# Designing a minibinder against a SnoaL-like protein

The target was a SnoaL-like domain-containing protein from Sordariomycetes.

Target sequence: MEVPYLSVQDLLDYLRAFNSRDYAAQHAFYAPDIELVIPDPEIGTLVGSAGVMKHYNVVHADAEENVIPLVVLSDRGNVFLQMESYFRYLKATNQTVHGYTVVPGDVTKISCCALYELDKGNKMKRITCFLFKQEKLGQVDVEERIRDTESRAQPDLKL

Starting binder: DDDDSFERIFKDFFKAMKKSDSPKVRKKAAAAKPKSLAEAIKVMRELADLLKEDGLDRRLLTAAV

Predicted complex (target, then binder):
């Protein structure tokens, strides 16, 4: 009789925590045995809050990331998110998501979706992500691009 | 009633999967016609499993959130 559930607002709170690097608030959504599934054989499945943090420590060492939601659907123990994520690089690196080289100030946009599966306590037990597109935007005003993404989002998804 | 949003979301997802380097992923994506979020989720998981079996598909690598 108990079906796990997170509301759209609950997911938006999770994204606010993620974007602000509020790790305590972000990880409060996770089950102890959470799995972050990346369908890349070299990365695979990352397990637990420690596994998730190890991944993001690498990703965010060189870049500021902001996830902007476009669509959020919550249904019976699952949440679906379609998003555009902006990376503004702080350092030169050739270890971006797709291995291309950037310099400080470069902006990349990733169009992707994520599926969140919940446990009985309404905690995220599995996150599966799919990337559709990655765009090298160069030295653009990231705040202007974020506003553009927000203008295409479902109503009431502004973080 | 979000039928337009639902169909648009899965339209983009399936469009991406139909361009996979994996023949198994392309075939599965072309045949899939989910009629609910639950069915779409099942198809998404099956496609993820096929991508892992067939190896890296650089156009579909993910950045996790």
């Amino acid at each position: 009789m108990e079906v796990p559930y997170l509301s759209v607002q609950d997911l938006l709170d999770y994204l606010r925590a993620f974007n602000s690097r509020d790790y305590a608030a972000q990880h409060a959504f996770y089950a102890p045995d959470i799995e972050l599934v990346i369908p890349d054989p070299e990365i695979g499945t990352l397990v637990g809050s420690a596994g998730v943090m190890k991944h993001y420590n690498v990703v965010h060492a060189d870049a500021e990331e902001n996830v902007i939601p476009l669509v959020v659907l919550s249904d019976r123990g699952n949440v679906f998110l379609q998003m555009e994520s902006y990376f503004r690089y702080l350092k030169a690196t050739n270890q971006t998501v797709h291995g291309y080289t950037v310099v400080p100030g470069d902006v990349t946009k990733i169009s992707c979706c994520a599926l969140y599966e919940l446990d009985k306590g309404n905690k995220m037990k599995r996150i599966t992500c799919f990337l559709f597109k990655q765009e090298k935007l160069g030295q653009v005003d990231v705040e202007e691009r974020i506003r553009d993404t927000e203008s295409r989002a479902q109503p009431d998804l502004k973080l | 009633d979000d039928d337009d949003s639902f169909e648009r979301i899965f339209k983009d997802f399936f469009k991406a999967m139909k361009k996979s380097d994996s023949p198994k992923v392309r075939k599965k994506a072309a045949a899939a016609k989910p009629k609910s979020l639950a069915e779409a989720i099942k198809v998404m998981r099956e496609l993820a499993d096929l991508l892992k079996e067939d190896g890296l598909d650089r156009r579909l690598l993910t950045a996790a959130v």

All structures and binding outcomes here were computed predictions, not experimental measurements.

## 1. Phe13Ile + Ile41Tyr

When Phe13Ile + Ile41Tyr was applied to the starting binder, predicted binding went down. Binder Phe13 had rested against target Phe130 and Phe132, and binder Ile41 against target Asn78 and Leu115. The variant could not be placed reliably, so contacts could not explain the loss.

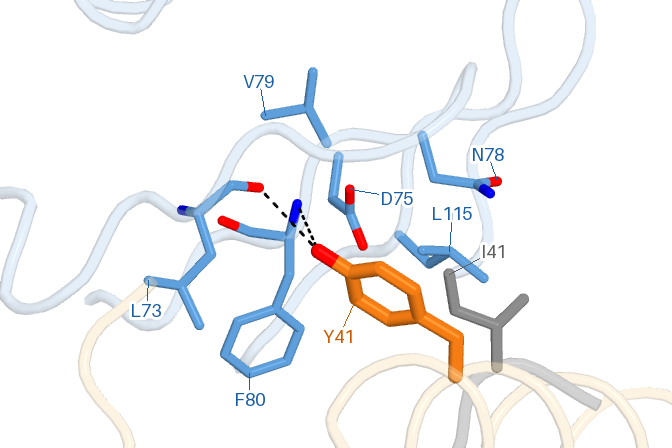
Ile41Tyr near target Asn78 and Leu115, with the old side chain gray, the new one orange and target residues blue. Only one of the repeated predictions is pictured each time, with dashes for its possible hydrogen bonds; the discussion ignores those that don't recur across predictions.

## 2. Phe13Gln + Arg59Gln

The verdict on Phe13Gln + Arg59Gln was reduced predicted binding. Binder Arg59 had only grazed target Leu131, whereas Phe13 lay against aromatic rings that polar glutamine might suit poorly. The new binding geometry was too uncertain to confirm this. The starting design remained the current lead.

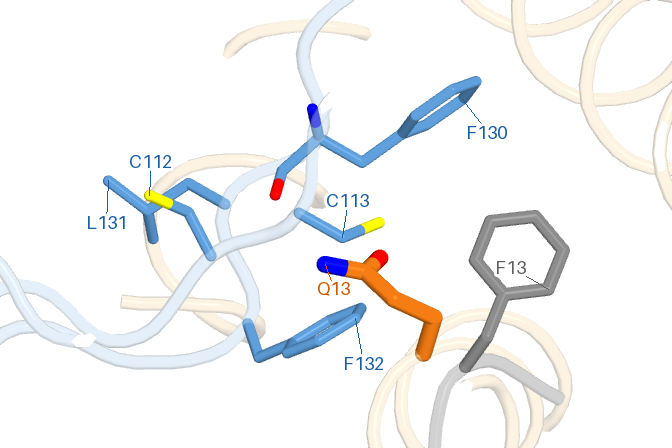
Phe13Gln near target Phe130 and Phe132, with the variant superimposed on the earlier pose.

## 3. Asp57Phe + Leu61Pro

What Asp57Phe + Leu61Pro did to predicted binding was strengthen it. In the binder's tail, Asp57 had lacked a steady partner, but Phe57 lay against target Pro39 and Asp40. Binder residue 61 left Asp40 for target Ile110, Leu131 and Gln134. Removing a negative charge near an acidic target loop may have helped, as may proline's stiffness. This variant became the current lead.

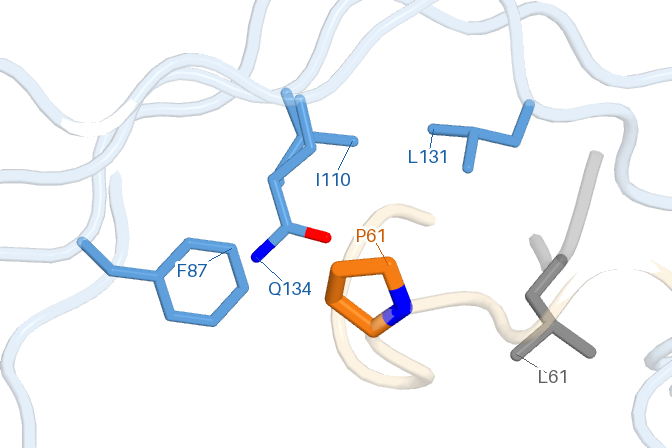
Leu61Pro near target Ile110, Leu131 and Gln134, with the old binder superimposed on the new pose.

## 4. Phe13Leu + Arg45Tyr

Due to Phe13Leu + Arg45Tyr, the modelled interaction was undermined. Binder residue 13 traded target Phe130 and Phe132 for Phe80 and Gln82. On the binder's third helix, Tyr45 offered target Glu117 a hydrogen bond in place of arginine's salt bridge, plausibly a poor exchange.

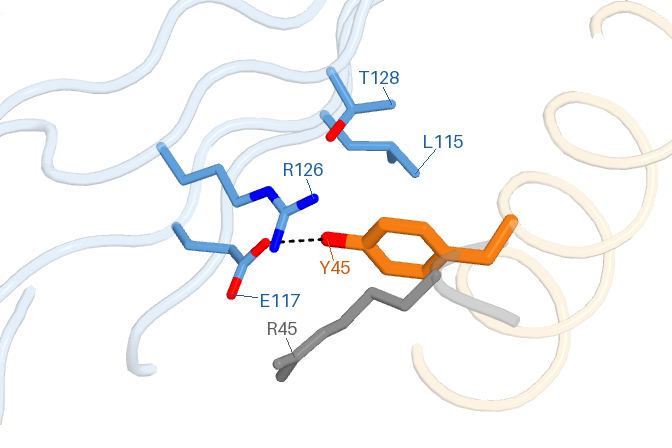
Arg45Tyr near target Leu115, Glu117 and Thr128.

## 5. Phe13Leu + Arg59Gly

Phe13Leu + Arg59Gly read as a gain in predicted affinity. The binder shifted, and its Leu13 reached target Phe80 and Gln82 while retaining Cys113 and Phe132. Binder Arg59 had only brushed target Asp40, but Gly59 formed a backbone hydrogen bond to it, perhaps aided by glycine's flexibility. Since variant 4 also carried Leu13, the accompanying changes separated the two outcomes. This variant became the current lead.

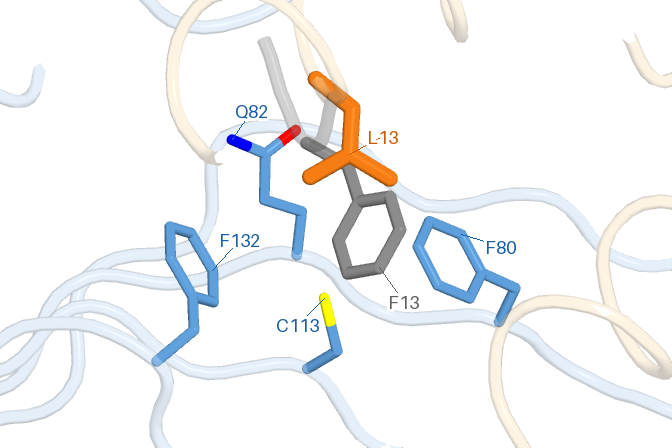
Phe13Leu near target Phe80, Gln82 and Phe132, with the old binder superimposed on the new pose.

## 6. Phe10Leu + Ala16Ser

After Phe10Leu + Ala16Ser, the complex was expected to form less readily. Binder Phe10 had covered target Leu73 and Phe80, whereas leucine scarcely reached Leu73. Binder Ser16 loosened alanine's contact with target Phe132. Both changes probably reduced hydrophobic burial along the first helix.

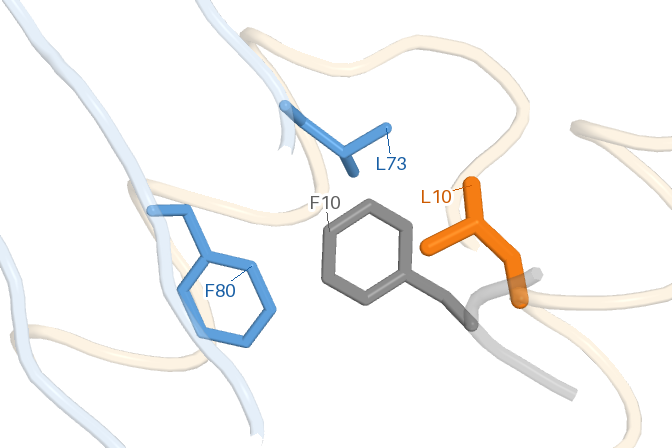
Phe10Leu near target Leu73 and Phe80.

## 7. Ala40Leu + Leu60Ala

With Ala40Leu + Leu60Ala applied, predicted binding went up. Binder Ala40 had made no lasting contact, but the longer leucine reached target Phe80. Binder residue 60 relaxed its contact with target Gln134, while neighboring Pro61 gained target Val97. Added hydrophobic packing and a less crowded tail were both possible causes. This variant became the current lead.

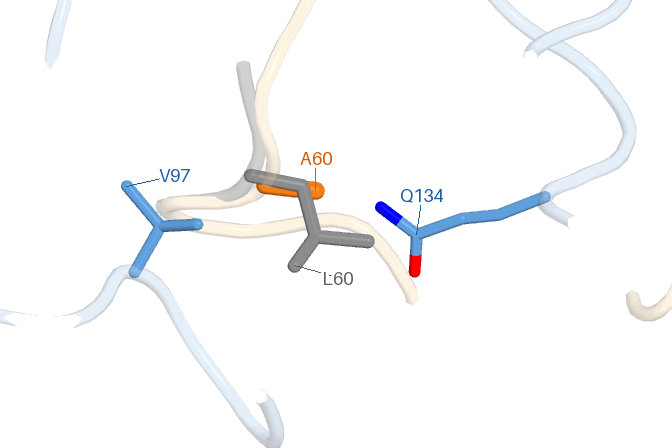
Leu60Ala near target Val97 and Gln134.

## 8. Ala48Leu + Phe57Tyr

The verdict on Ala48Leu + Phe57Tyr was greatly reduced predicted binding. Binder residue 48 left target Phe130 for Pro39 and Thr128. Binder Phe57 had by now settled against target Leu131, Phe132 and Lys133, and tyrosine added hydrogen bonds to that strand's backbone. Leucine may have been too bulky, but the contacts did not explain so large a loss.

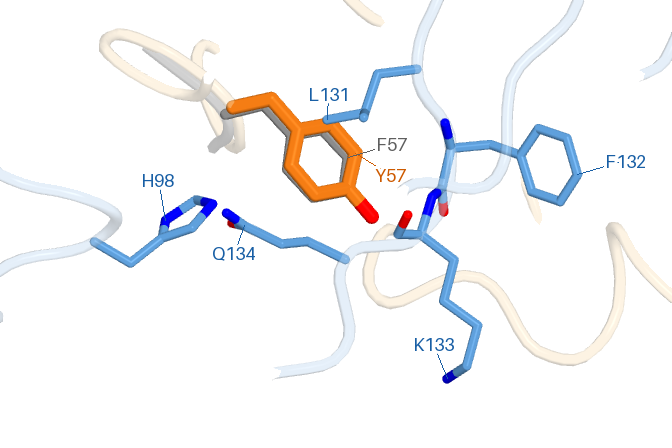
Phe57Tyr near target His98, Leu131, Phe132 and Lys133.

## 9. Ile41Lys + Met44Ala

The effect of Ile41Lys + Met44Ala was to weaken predicted binding. Binder Met44 had spanned target Phe80, Cys113, Leu115 and Phe130, whereas alanine only skimmed Phe130. Binder Lys41 lost isoleucine's contacts with target Asn78 and Leu115. Together the changes apparently hollowed out the hydrophobic center of the interface.

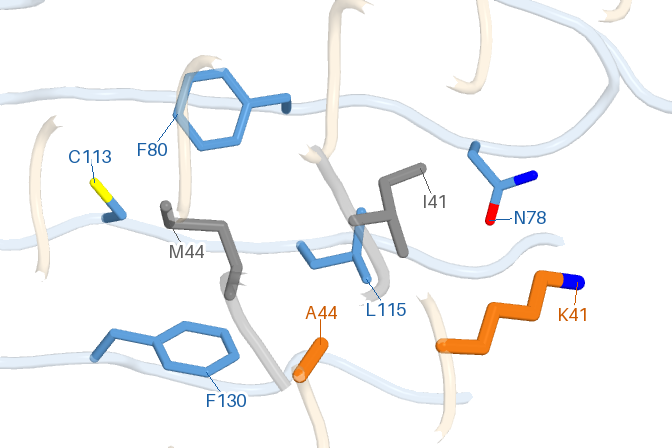
Ile41Lys + Met44Ala near target Asn78, Phe80, Leu115 and Phe130.

## 10. Leu13Tyr + Leu37Phe

Owing to Leu13Tyr + Leu37Phe, the computed interaction was undermined. Binder Phe37 kept target Leu73 and Asp75 and added Phe80, while binder residue 13 moved from target Phe80 and Gln82 to Cys113 and Phe132. Binder Lys19 and Ser20 lost hydrogen bonds, suggesting that the larger rings displaced the end of the first helix.

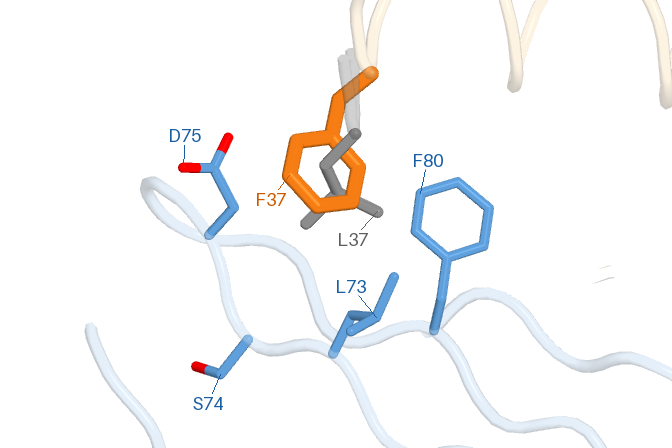
Leu37Phe near target Leu73, Asp75 and Phe80.

## 11. Phe57Asp + Gly59Arg

Phe57Asp + Gly59Arg read as a loss in predicted affinity. Both changes restored starting residues. Binder Asp57 gave up the ring's packing along target Leu131 to Lys133. Binder Arg59 met target Tyr100 but lacked glycine's backbone hydrogen bonds to target Asp40 and His98. Either loss could have loosened the tail.

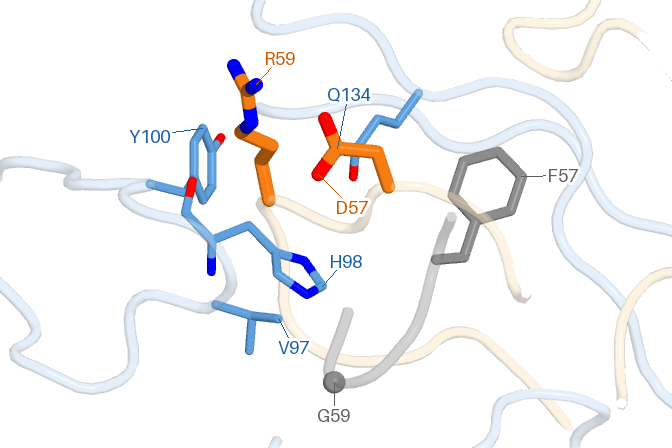
Phe57Asp + Gly59Arg near target His98 and Tyr100, with the old binder superimposed on the new pose.

## 12. Leu13Gly + Phe57Trp

After Leu13Gly + Phe57Trp, the complex was expected to form far less readily. Binder Gly13 had no side chain to offer target Phe80 and Gln82, and glycine also tends to destabilize helices. Binder Trp57 kept target Leu131 and hydrogen-bonded to its backbone, but lost Phe132 and Lys133.

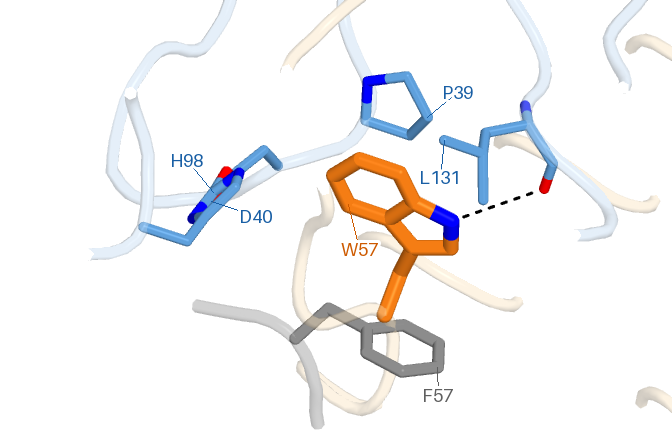
Phe57Trp near target His98 and Leu131, with the old binder superimposed on the new pose.

## 13. Arg45Lys + Leu51Val

When Arg45Lys + Leu51Val was applied, predicted binding stayed roughly flat. Binder Lys45 preserved the salt bridge to target Glu117 and added contact with Leu115. Binder Val51 only brushed target Phe130, where leucine had rested firmly. The changes were either both mild or offset each other, and the current lead was kept.

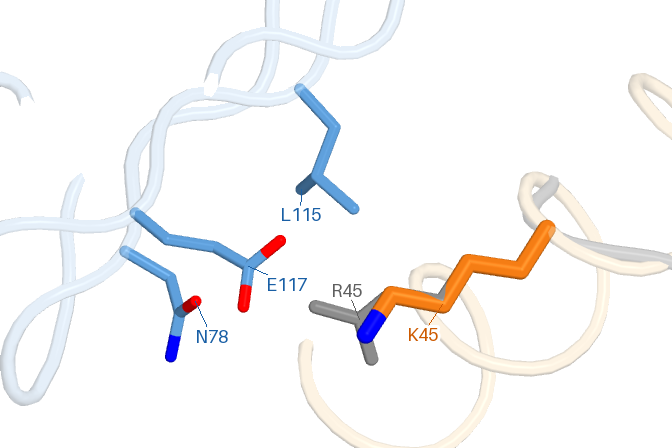
Arg45Lys near target Leu115 and Glu117.

## 14. Leu13His + Val65Tyr

The verdict on Leu13His + Val65Tyr was sharply reduced predicted binding. The binder's terminal Val65 had nestled among target Tyr14, Leu15, Phe18 and Met83. Tyrosine lost the packing against Tyr14 and Leu15, although its new hydrogen-bond partners included target Glu65 and Ser85. Binder His13 added a hydrogen bond to target Gln82. These bonds may not have repaid the cost of burying polar groups.

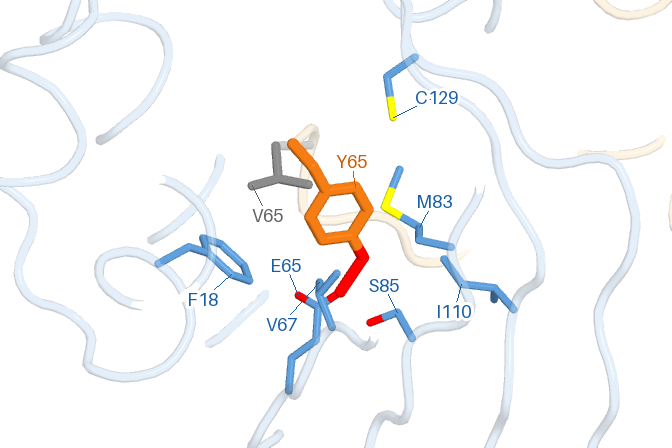
Val65Tyr near target Phe18, Glu65, Met83 and Ser85.

## 15. Ala63Val + Val65Met

What Ala63Val + Val65Met did to predicted binding was weaken it greatly. Binder residue 63 moved from target Met83 to Phe87 and Ile110. Binder Met65 lost valine's packing, and its backbone hydrogen bond switched from target Tyr116 to Tyr14. Both replacements were nonpolar, so size or shape was the likelier problem.

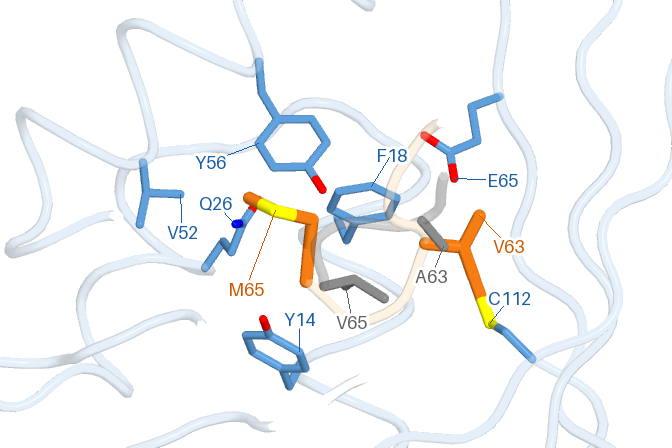
Ala63Val + Val65Met near target Tyr14, Phe18 and Tyr56.

## 16. Leu40Phe + Lys52Phe

Due to Leu40Phe + Lys52Phe, the modelled interaction was undermined. Binder Phe40 kept target Phe80 and added Leu73, while binder Phe52 kept target Pro39 and added Ile38. However, binder Ile41 lost target Leu115, and binder Leu47 lost target Phe130. The rings may have unseated the third helix.

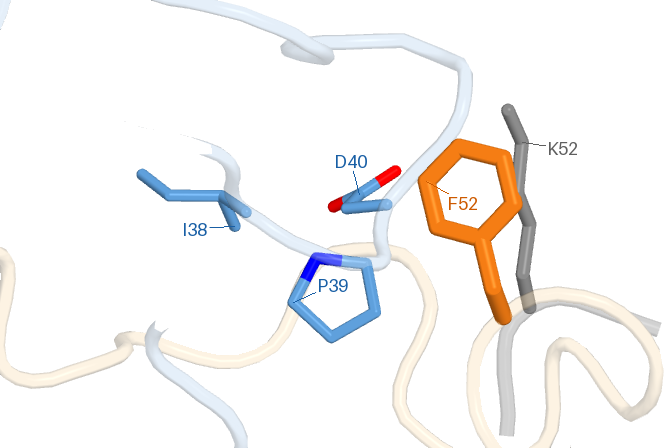
Lys52Phe near target Ile38, Pro39 and Asp40.

## The resulting design

Variant 7 was the best overall, with far better predicted binding than the start. It carried Phe13Leu + Ala40Leu + Asp57Phe + Arg59Gly + Leu60Ala + Leu61Pro.

Final binder: DDDDSFERIFKDLFKAMKKSDSPKVRKKAAAAKPKSLAELIKVMRELADLLKEDGLFRGAPTAAV

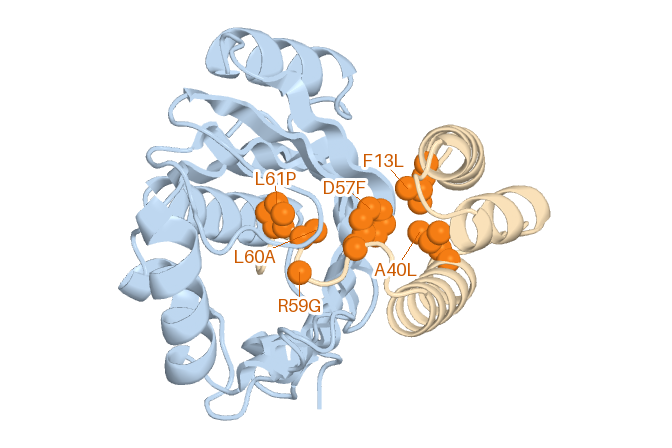
The final complex, with the target pale blue, the binder pale orange and side chains that differ from the start as orange spheres.

## What this target wants from a binder

Because changes came in pairs, preferences at single positions remained inferences. On the binder's helices, the predictions favored aliphatic side chains at 13, 37, 40 and 41, methionine at 44 and alanine at 48, covering the target strands around Leu73, Phe80, Leu115 and Phe130. Either arginine or lysine at binder position 45 could pair with target Glu117.

In the binder's tail, they favored Phe57 against target Leu131 to Lys133, Gly59 for backbone hydrogen bonding, a small residue at 60 and proline at 61. Compact Ala63 and Val65 suited the pocket around target Met83.

The predictions disfavored variants that enlarged those pocket residues, replaced Phe57, removed central hydrophobic packing or added aromatic rings to the helices. New contacts often failed to compensate for disturbing an existing fit.